The starting design was a 124-residue nanobody set against a Fur family transcriptional regulator from Dyadobacter sp. 50-39. All structures and changes in binding described here were computed, not measured.

Target sequence: MIQMIPTEISRTPVNAAQSVLVGKLRAYCHANNLRRHPKREMIVETLQSLAQGATADHLWELIYQRGPKISFAGLYYSLNWLIAAGFVEKQGQGKQMTVYRARL

Starting design: QVQLVESGGGLVQAGGSLRLSCAASGRTDGIDVMGWFRQAPGKEREFVAAIDWSGGGPYYADSVKGRFTISRDNAKNTVYLQMNSLKPEDTAVYYCAAEADSGDDDEHYFTDYWGQGTQVTVSS

The predicted pose of the binder on its target:
């Protein structure tokens, strides 16, 4: 393994604690015989670094700037899967913009 | 290219049921996830339900959990949305959506494919 070069999208090591939540996600998938989803891992890593969370549009832009292309529907699919699995929570009702936050 | 065709929408009384279908055709081998979104007039399109092609369990928006059930028929490349205990708040155009890998050699892009939508109207 090349220790000094991340194998994932980030061009700068922006979150030194990313491995905690991503590690929990990987363990969850392993325990439930689910394949890894790098998109979902990137989403939890990004949200973990955002204390105030993000709207879906903001999150999509942040991921897009990091390199990999994720579809708009795919982002919502991944977010809602992560909510169902207990890794993400959403806030906001009715006409307010929904904010997504990592569940630590 | 993937084509999605929805069917099964209509008018129903509150408390009633409808079953939506979405048939996928074309280059379906790249599909990763299929599911449903809905949009009421003047509102943002919202996630309803999805099912992973890799066998991950179905998952639902909180507003429909326990009332709606998504399922798939692998032989027909079709997903279904069984909608029970319908409420006026469920009134919307329902869109089937698939996320698929583009298959480009140098770049992997995930592309959305959308059906044209089917109207569901729940009267009180």

Both chains are numbered sequentially, not by an antibody scheme. The binder's Val33, Phe37, Phe47, Ala50 and Tyr59 gathered around Tyr77, on a target helix. Its Asp32, Asp52 and Glu99 formed salt bridges with target Arg35, Arg40 and Lys39, respectively, while CDR3 ran along the target loop holding Lys69 and Ser71.

The first variant was Tyr59Trp/His108Leu, and it appeared in the model to impair binding severely. Tyr59 in CDR2 had rested against target Tyr77, Asn80 and Trp81, while His108 in CDR3 only grazed target Lys69. The variant could not be placed reliably, leaving no contacts to explain the loss.

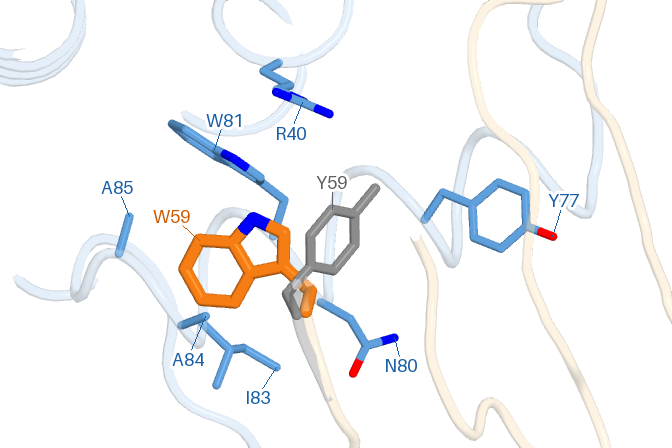
Tyr59Trp laid onto the earlier pose near target Tyr77, Asn80 and Trp81, with the old side chain gray, the new one orange and target residues blue. The close-ups each come from a single predicted structure, whose polar contacts are dashed; the text goes by what most predictions agree on, which may be fewer bonds.

The short version for Asp32Tyr/Phe110Tyr: much worse predicted binding. In CDR1, position 32 traded its salt bridge with target Arg35 for a hydrogen bond and packing with target His37. Tyr110 in CDR3 lay against target Lys39 as Phe110 had, so the lost charge seemed the likelier cause.

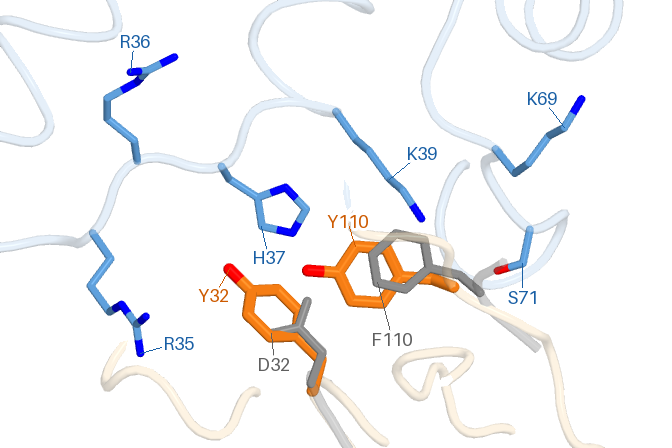
Asp32Tyr/Phe110Tyr with target Arg35, His37 and Lys39.

With Asp32Tyr/Glu99Asp, the binder was predicted to bind far worse. No dependable pose emerged. Besides removing the charge at 32, the variant shortened Glu99 in CDR3, whose reach may have mattered for pairing with target Lys39 and hydrogen bonding to Ser71.

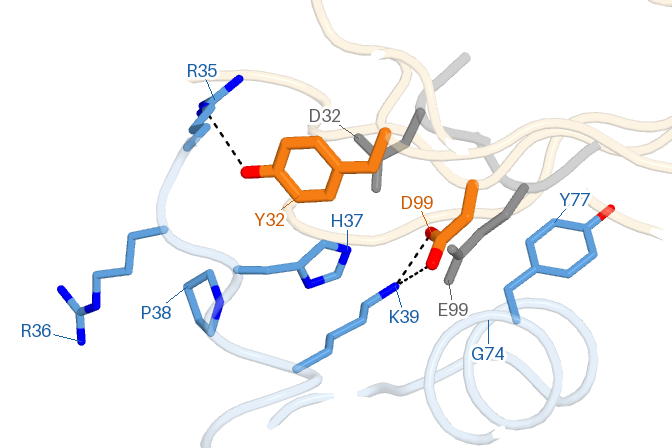
Asp32Tyr/Glu99Asp with target Arg35, Lys39 and Gly74.

Val33Ile/Ala98Val was modeled next, and appeared to weaken binding. Ile33 in CDR1 kept target Tyr77 and added Ala73, while CDR3 position 98 lost its faint contact with that tyrosine. Extra bulk here may have been unwelcome, though the contacts gave no clear reason.

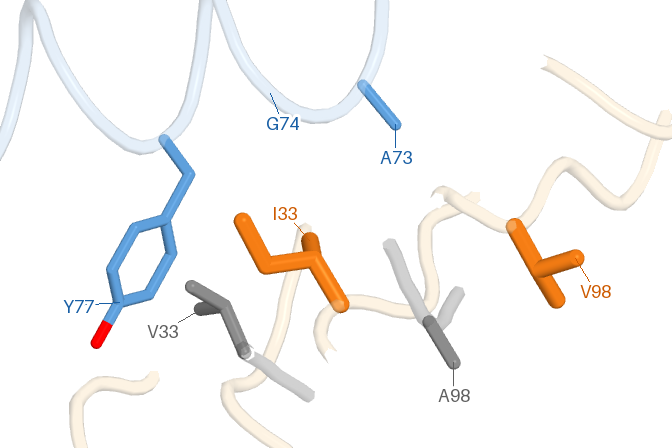
Val33Ile/Ala98Val with target Ala73, Gly74 and Tyr77.

For Gly35Leu/Phe110Leu, the prediction was much poorer binding. The backbone of Gly35 in CDR1 had hydrogen bonded to target Tyr77, where a leucine might crowd the ring, and position 110 lost its aromatic face against target Lys39. The variant's placement was too uncertain to check either idea.

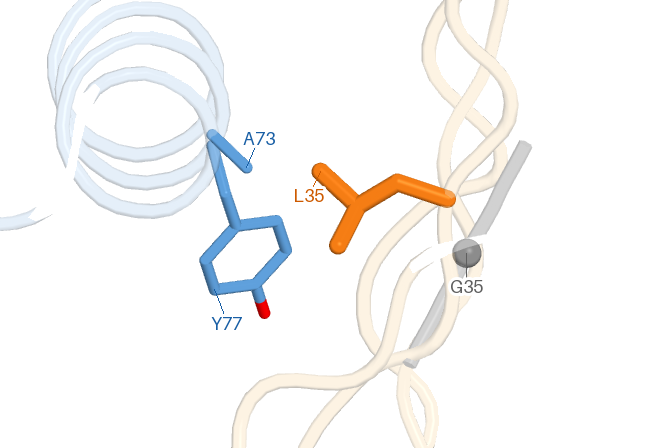
Gly35Leu with target Ala73 and Tyr77.

Given Gly35Val/Asp52Ser, the binder was expected to bind about equally well, though in a shifted pose. Val35 met target Ala73 instead of hydrogen bonding to Tyr77, and CDR2 position 52 exchanged its salt bridge with target Arg40 for contact with Tyr77. The binder's Phe37 and Phe47 left that tyrosine, but its Gly56 backbone hydrogen bonded to it and its Asp62 paired with target Lys90, perhaps compensating. The variant was not kept.

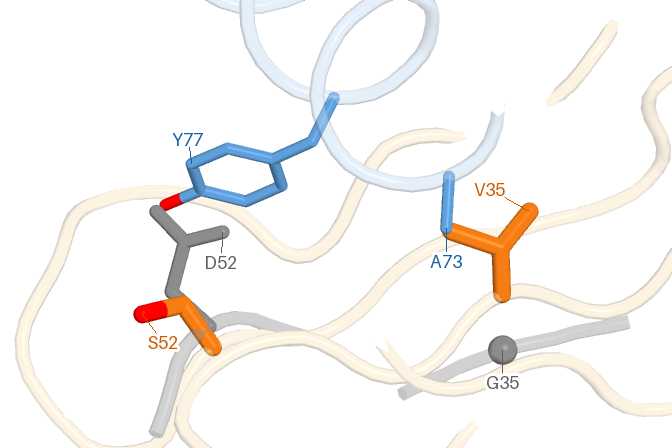
Gly35Val/Asp52Ser with target Ala73 and Tyr77, the old binder laid onto the new pose.

Modeling Tyr109Lys/Phe110Ile suggested impaired binding. These CDR3 rings had lain against target Lys69 and Lys39. Lys109 found no lasting partner and Ile110 only brushed Lys39. Aromatic rings can cradle a lysine's hydrocarbon stem, whereas another positive charge probably suited this basic patch poorly.

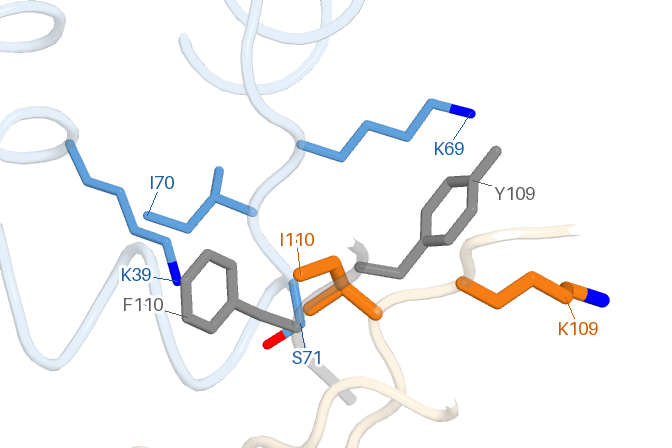
Tyr109Lys/Phe110Ile with target Lys39 and Lys69.

For Asp32Tyr/Asp52Arg, the computed outcome was far weaker binding, and the pose was unresolved. The acids that had paired with target Arg35 and Arg40 were both gone, and Arg52 would presumably have faced a like charge.

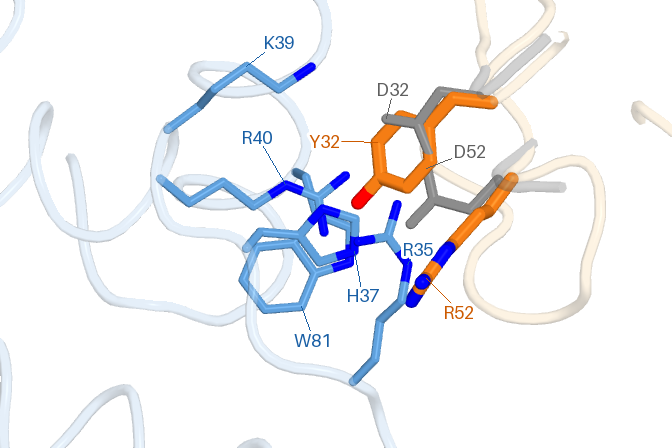
Asp32Tyr/Asp52Arg laid onto the earlier pose near target Arg35 and Arg40.

With Asp52Asn/Tyr59Met, the binder was predicted to hold the target much less well. No trustworthy pose was found. Neutral asparagine could not keep the salt bridge with target Arg40, and flexible methionine may have been a poor substitute for a ring against target Tyr77 and Trp81.

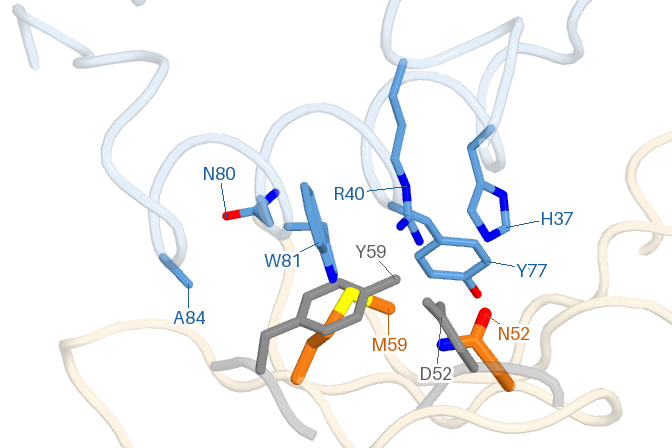
Asp52Asn/Tyr59Met with target Arg40, Tyr77 and Trp81.

Tyr109Glu/Asp112Arg, when modeled, appeared to damage binding heavily and left the pose uncertain. Asp112 in CDR3 had hydrogen bonded to target Ser71 and the backbone of Phe72 and Ala73. A carboxylate suits the free backbone NH groups at a helix start, and arginine probably could not replace it. The ring against target Lys69 was lost too.

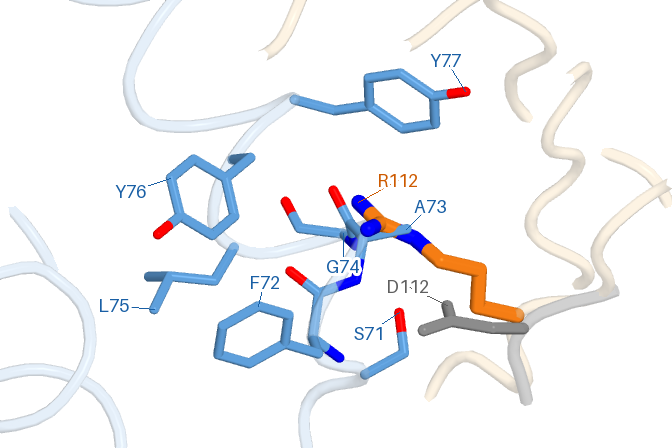
Asp112Arg laid onto the earlier pose near target Ser71, Phe72 and Ala73.

In short, Tyr109Trp/Phe110Arg meant much worse predicted binding. The model offered no reliable placement. Arg110 would have brought positive charge to target Lys39, and Trp109 more bulk to Lys69, but their effects could not be separated.

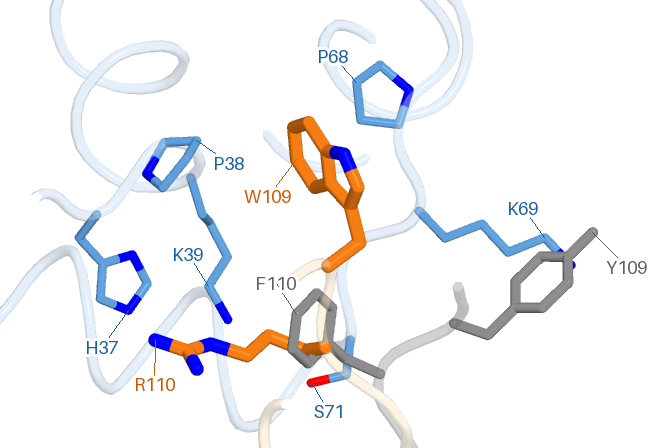
Tyr109Trp/Phe110Arg with target Lys39 and Lys69.

Carrying Ser54Asp/Asp112Tyr, the binder was expected to bind far worse, and again its pose was unsettled. Ser54 in CDR2 had hydrogen bonded to target Arg35, which an aspartate might also do. Losing Asp112's hold on the start of the target helix seemed the more plausible cause.

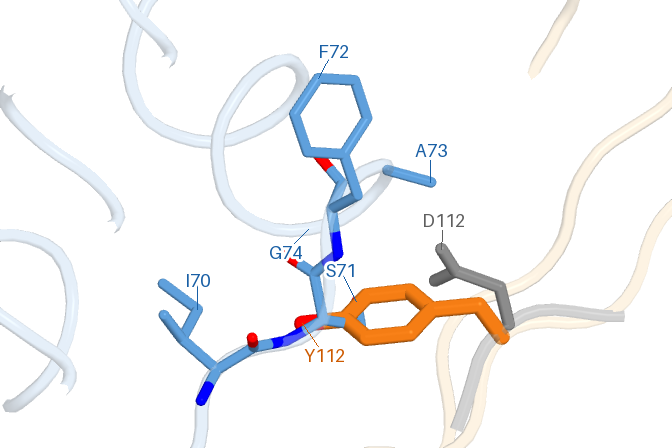
Asp112Tyr laid onto the earlier pose near target Ser71, Phe72 and Ala73.

The model of Ser54Ala/Phe110Tyr appeared to leave binding about unchanged. Ala54 let go of target Arg35, Tyr110 stayed against target Lys39, and the binder's Tyr109 slipped off target Lys69. Ser54's hydrogen bond thus looked dispensable. The starting design remained the best design so far.

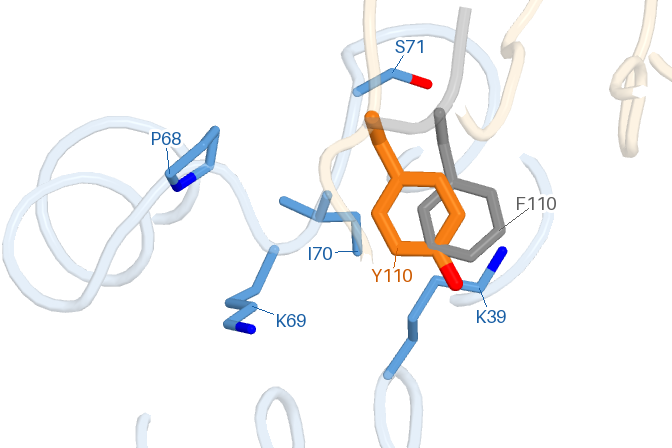
Phe110Tyr with target Lys39, Lys69 and Ser71.

The short version for Ser54Glu/Tyr59Trp: better predicted binding. Glu54 made no stable contact, even with target Arg35. Trp59 retained target Tyr77, Asn80 and Trp81 and added a hydrogen bond to the Tyr77 backbone. The indole plausibly helped, although it had fared badly alongside His108Leu, and Glu54 may have contributed long-range attraction. This became the best design so far.

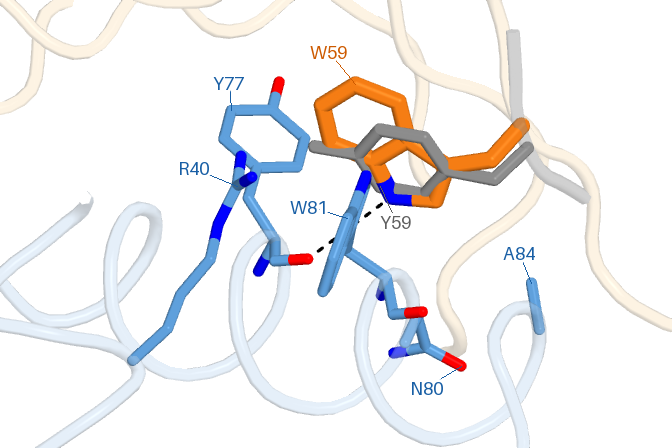
Tyr59Trp with target Tyr77, Asn80 and Trp81.

With Val33Thr/Phe110Tyr added, the binder was predicted to bind better. Thr33, similar in shape to valine, stayed against target Tyr77. Tyr110 now spanned target Lys39, Lys69 and Ile70, with a backbone-to-backbone hydrogen bond to Lys69, and the binder's Asp112 nestled against target Ser71. Tyr110 had not done this in earlier variants, so its fit probably depended on the other residues present. Both mutations were carried forward.

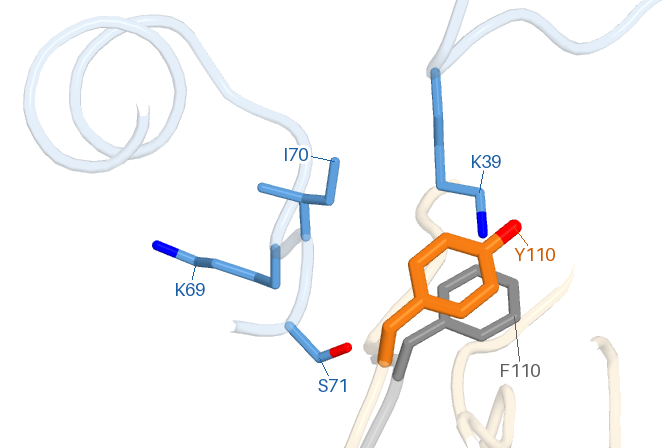
Phe110Tyr with target Lys39, Lys69 and Ile70.

Asp32Tyr/His108Leu was modeled on that background and appeared to impair binding greatly. Asp32, here paired with target Lys39, gave way to a ring lying against target Arg35 and His37. Leu108 touched target Pro38 but lacked His108's backbone hydrogen bond with target Lys69, and the binder's Glu99 lost its bond to target Ser71. Every variant containing Asp32Tyr had fared very poorly, suggesting that the acid mattered.

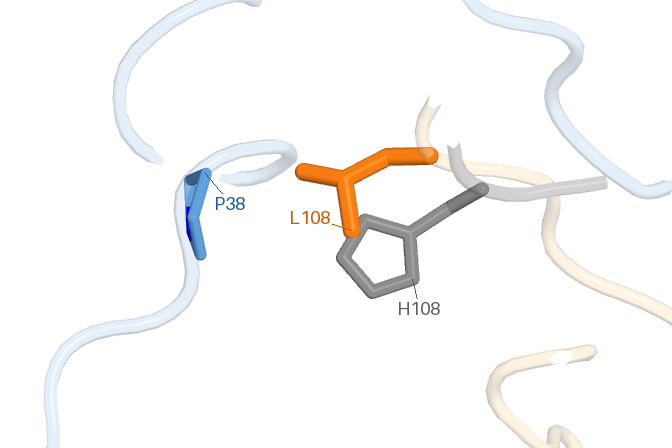
His108Leu with target Pro38.

For Ala100Leu/His108Leu, the prediction was better binding. CDR3 position 100 had no consistent target contact before or after. Leu108 kept the backbone bond with target Lys69 and settled among target Pro38, Met42 and Pro68, a nonpolar patch suited to leucine. The binder's Glu99 gained packing against target Lys39, while its Asp112 lost the hydrogen bond to target Ser71. Filling the patch probably helped, but Leu108 had appeared in two variants predicted to bind far worse, so an indirect role for Leu100 remained possible. This became the best design so far.

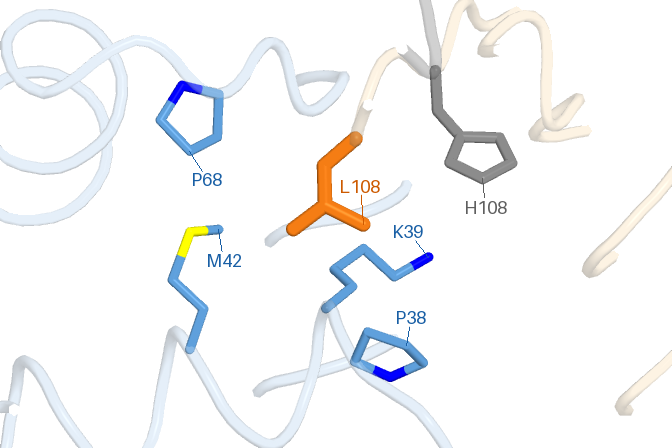
His108Leu with target Pro38, Met42 and Pro68.

With Leu108Ile/Tyr110Ile, the binder was expected to bind far worse. Ile108 only skimmed target Pro68, Ile110 made just glancing contacts, and both backbone bonds with target Lys69 disappeared. The binder's Asp112 regained its bond to target Ser71, but Glu99 lost its packing against target Lys39. Branching next to the backbone may have kept CDR3 from lying along the target loop.

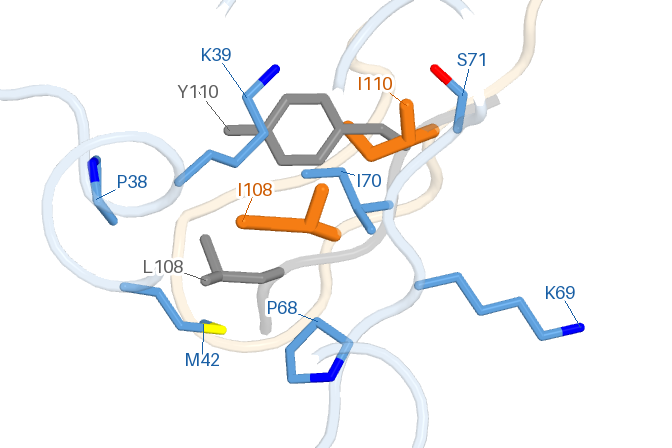
Leu108Ile/Tyr110Ile with target Pro38, Lys39, Pro68 and Lys69.

The best design overall carried Val33Thr/Ser54Glu/Tyr59Trp/Ala100Leu/His108Leu/Phe110Tyr. It was predicted to bind far better than the start, with a confidently modeled interface.

Final design: QVQLVESGGGLVQAGGSLRLSCAASGRTDGIDTMGWFRQAPGKEREFVAAIDWEGGGPWYADSVKGRFTISRDNAKNTVYLQMNSLKPEDTAVYYCAAELDSGDDDELYYTDYWGQGTQVTVSS

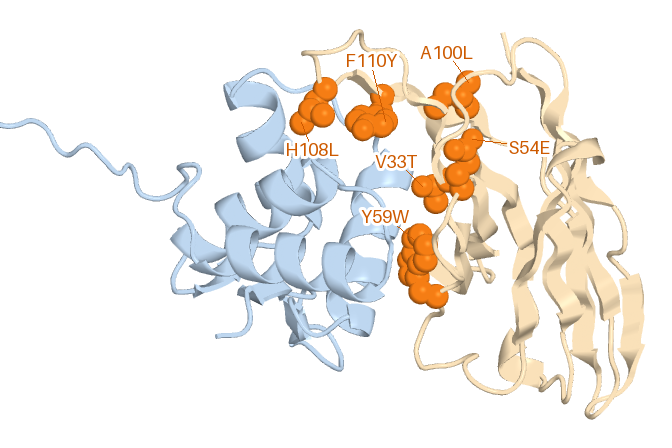
The whole final complex, with the target pale blue, the binder pale orange and side chains that differ from the start as orange spheres.

The predictions favored a binder that enclosed target Tyr77 and the neighboring helix face, using aromatic Phe37, Phe47 and Trp59, with small residues at 33, 35 and 50. They favored acids at binder positions 32, 52 and 99, facing target Arg35, Lys39 and Arg40, and aspartate at 112 against the backbone of target Phe72 and Ala73. In CDR3 they favored leucine at 108 for the target's Pro38, Met42 and Pro68 patch, and tyrosines at 109 and 110 against its lysines, with the backbone of 108 and 110 bonded to target Lys69. Binder position 54 needed no direct contact.

The predictions argued against tyrosine at 32, replacing Asp112, adding positive charge at 52, 109 or 110, and placing isoleucine at 108 or an aliphatic residue at 110. Because mutations always came in pairs, and some fared differently with different partners, each preference remained an inference about combinations.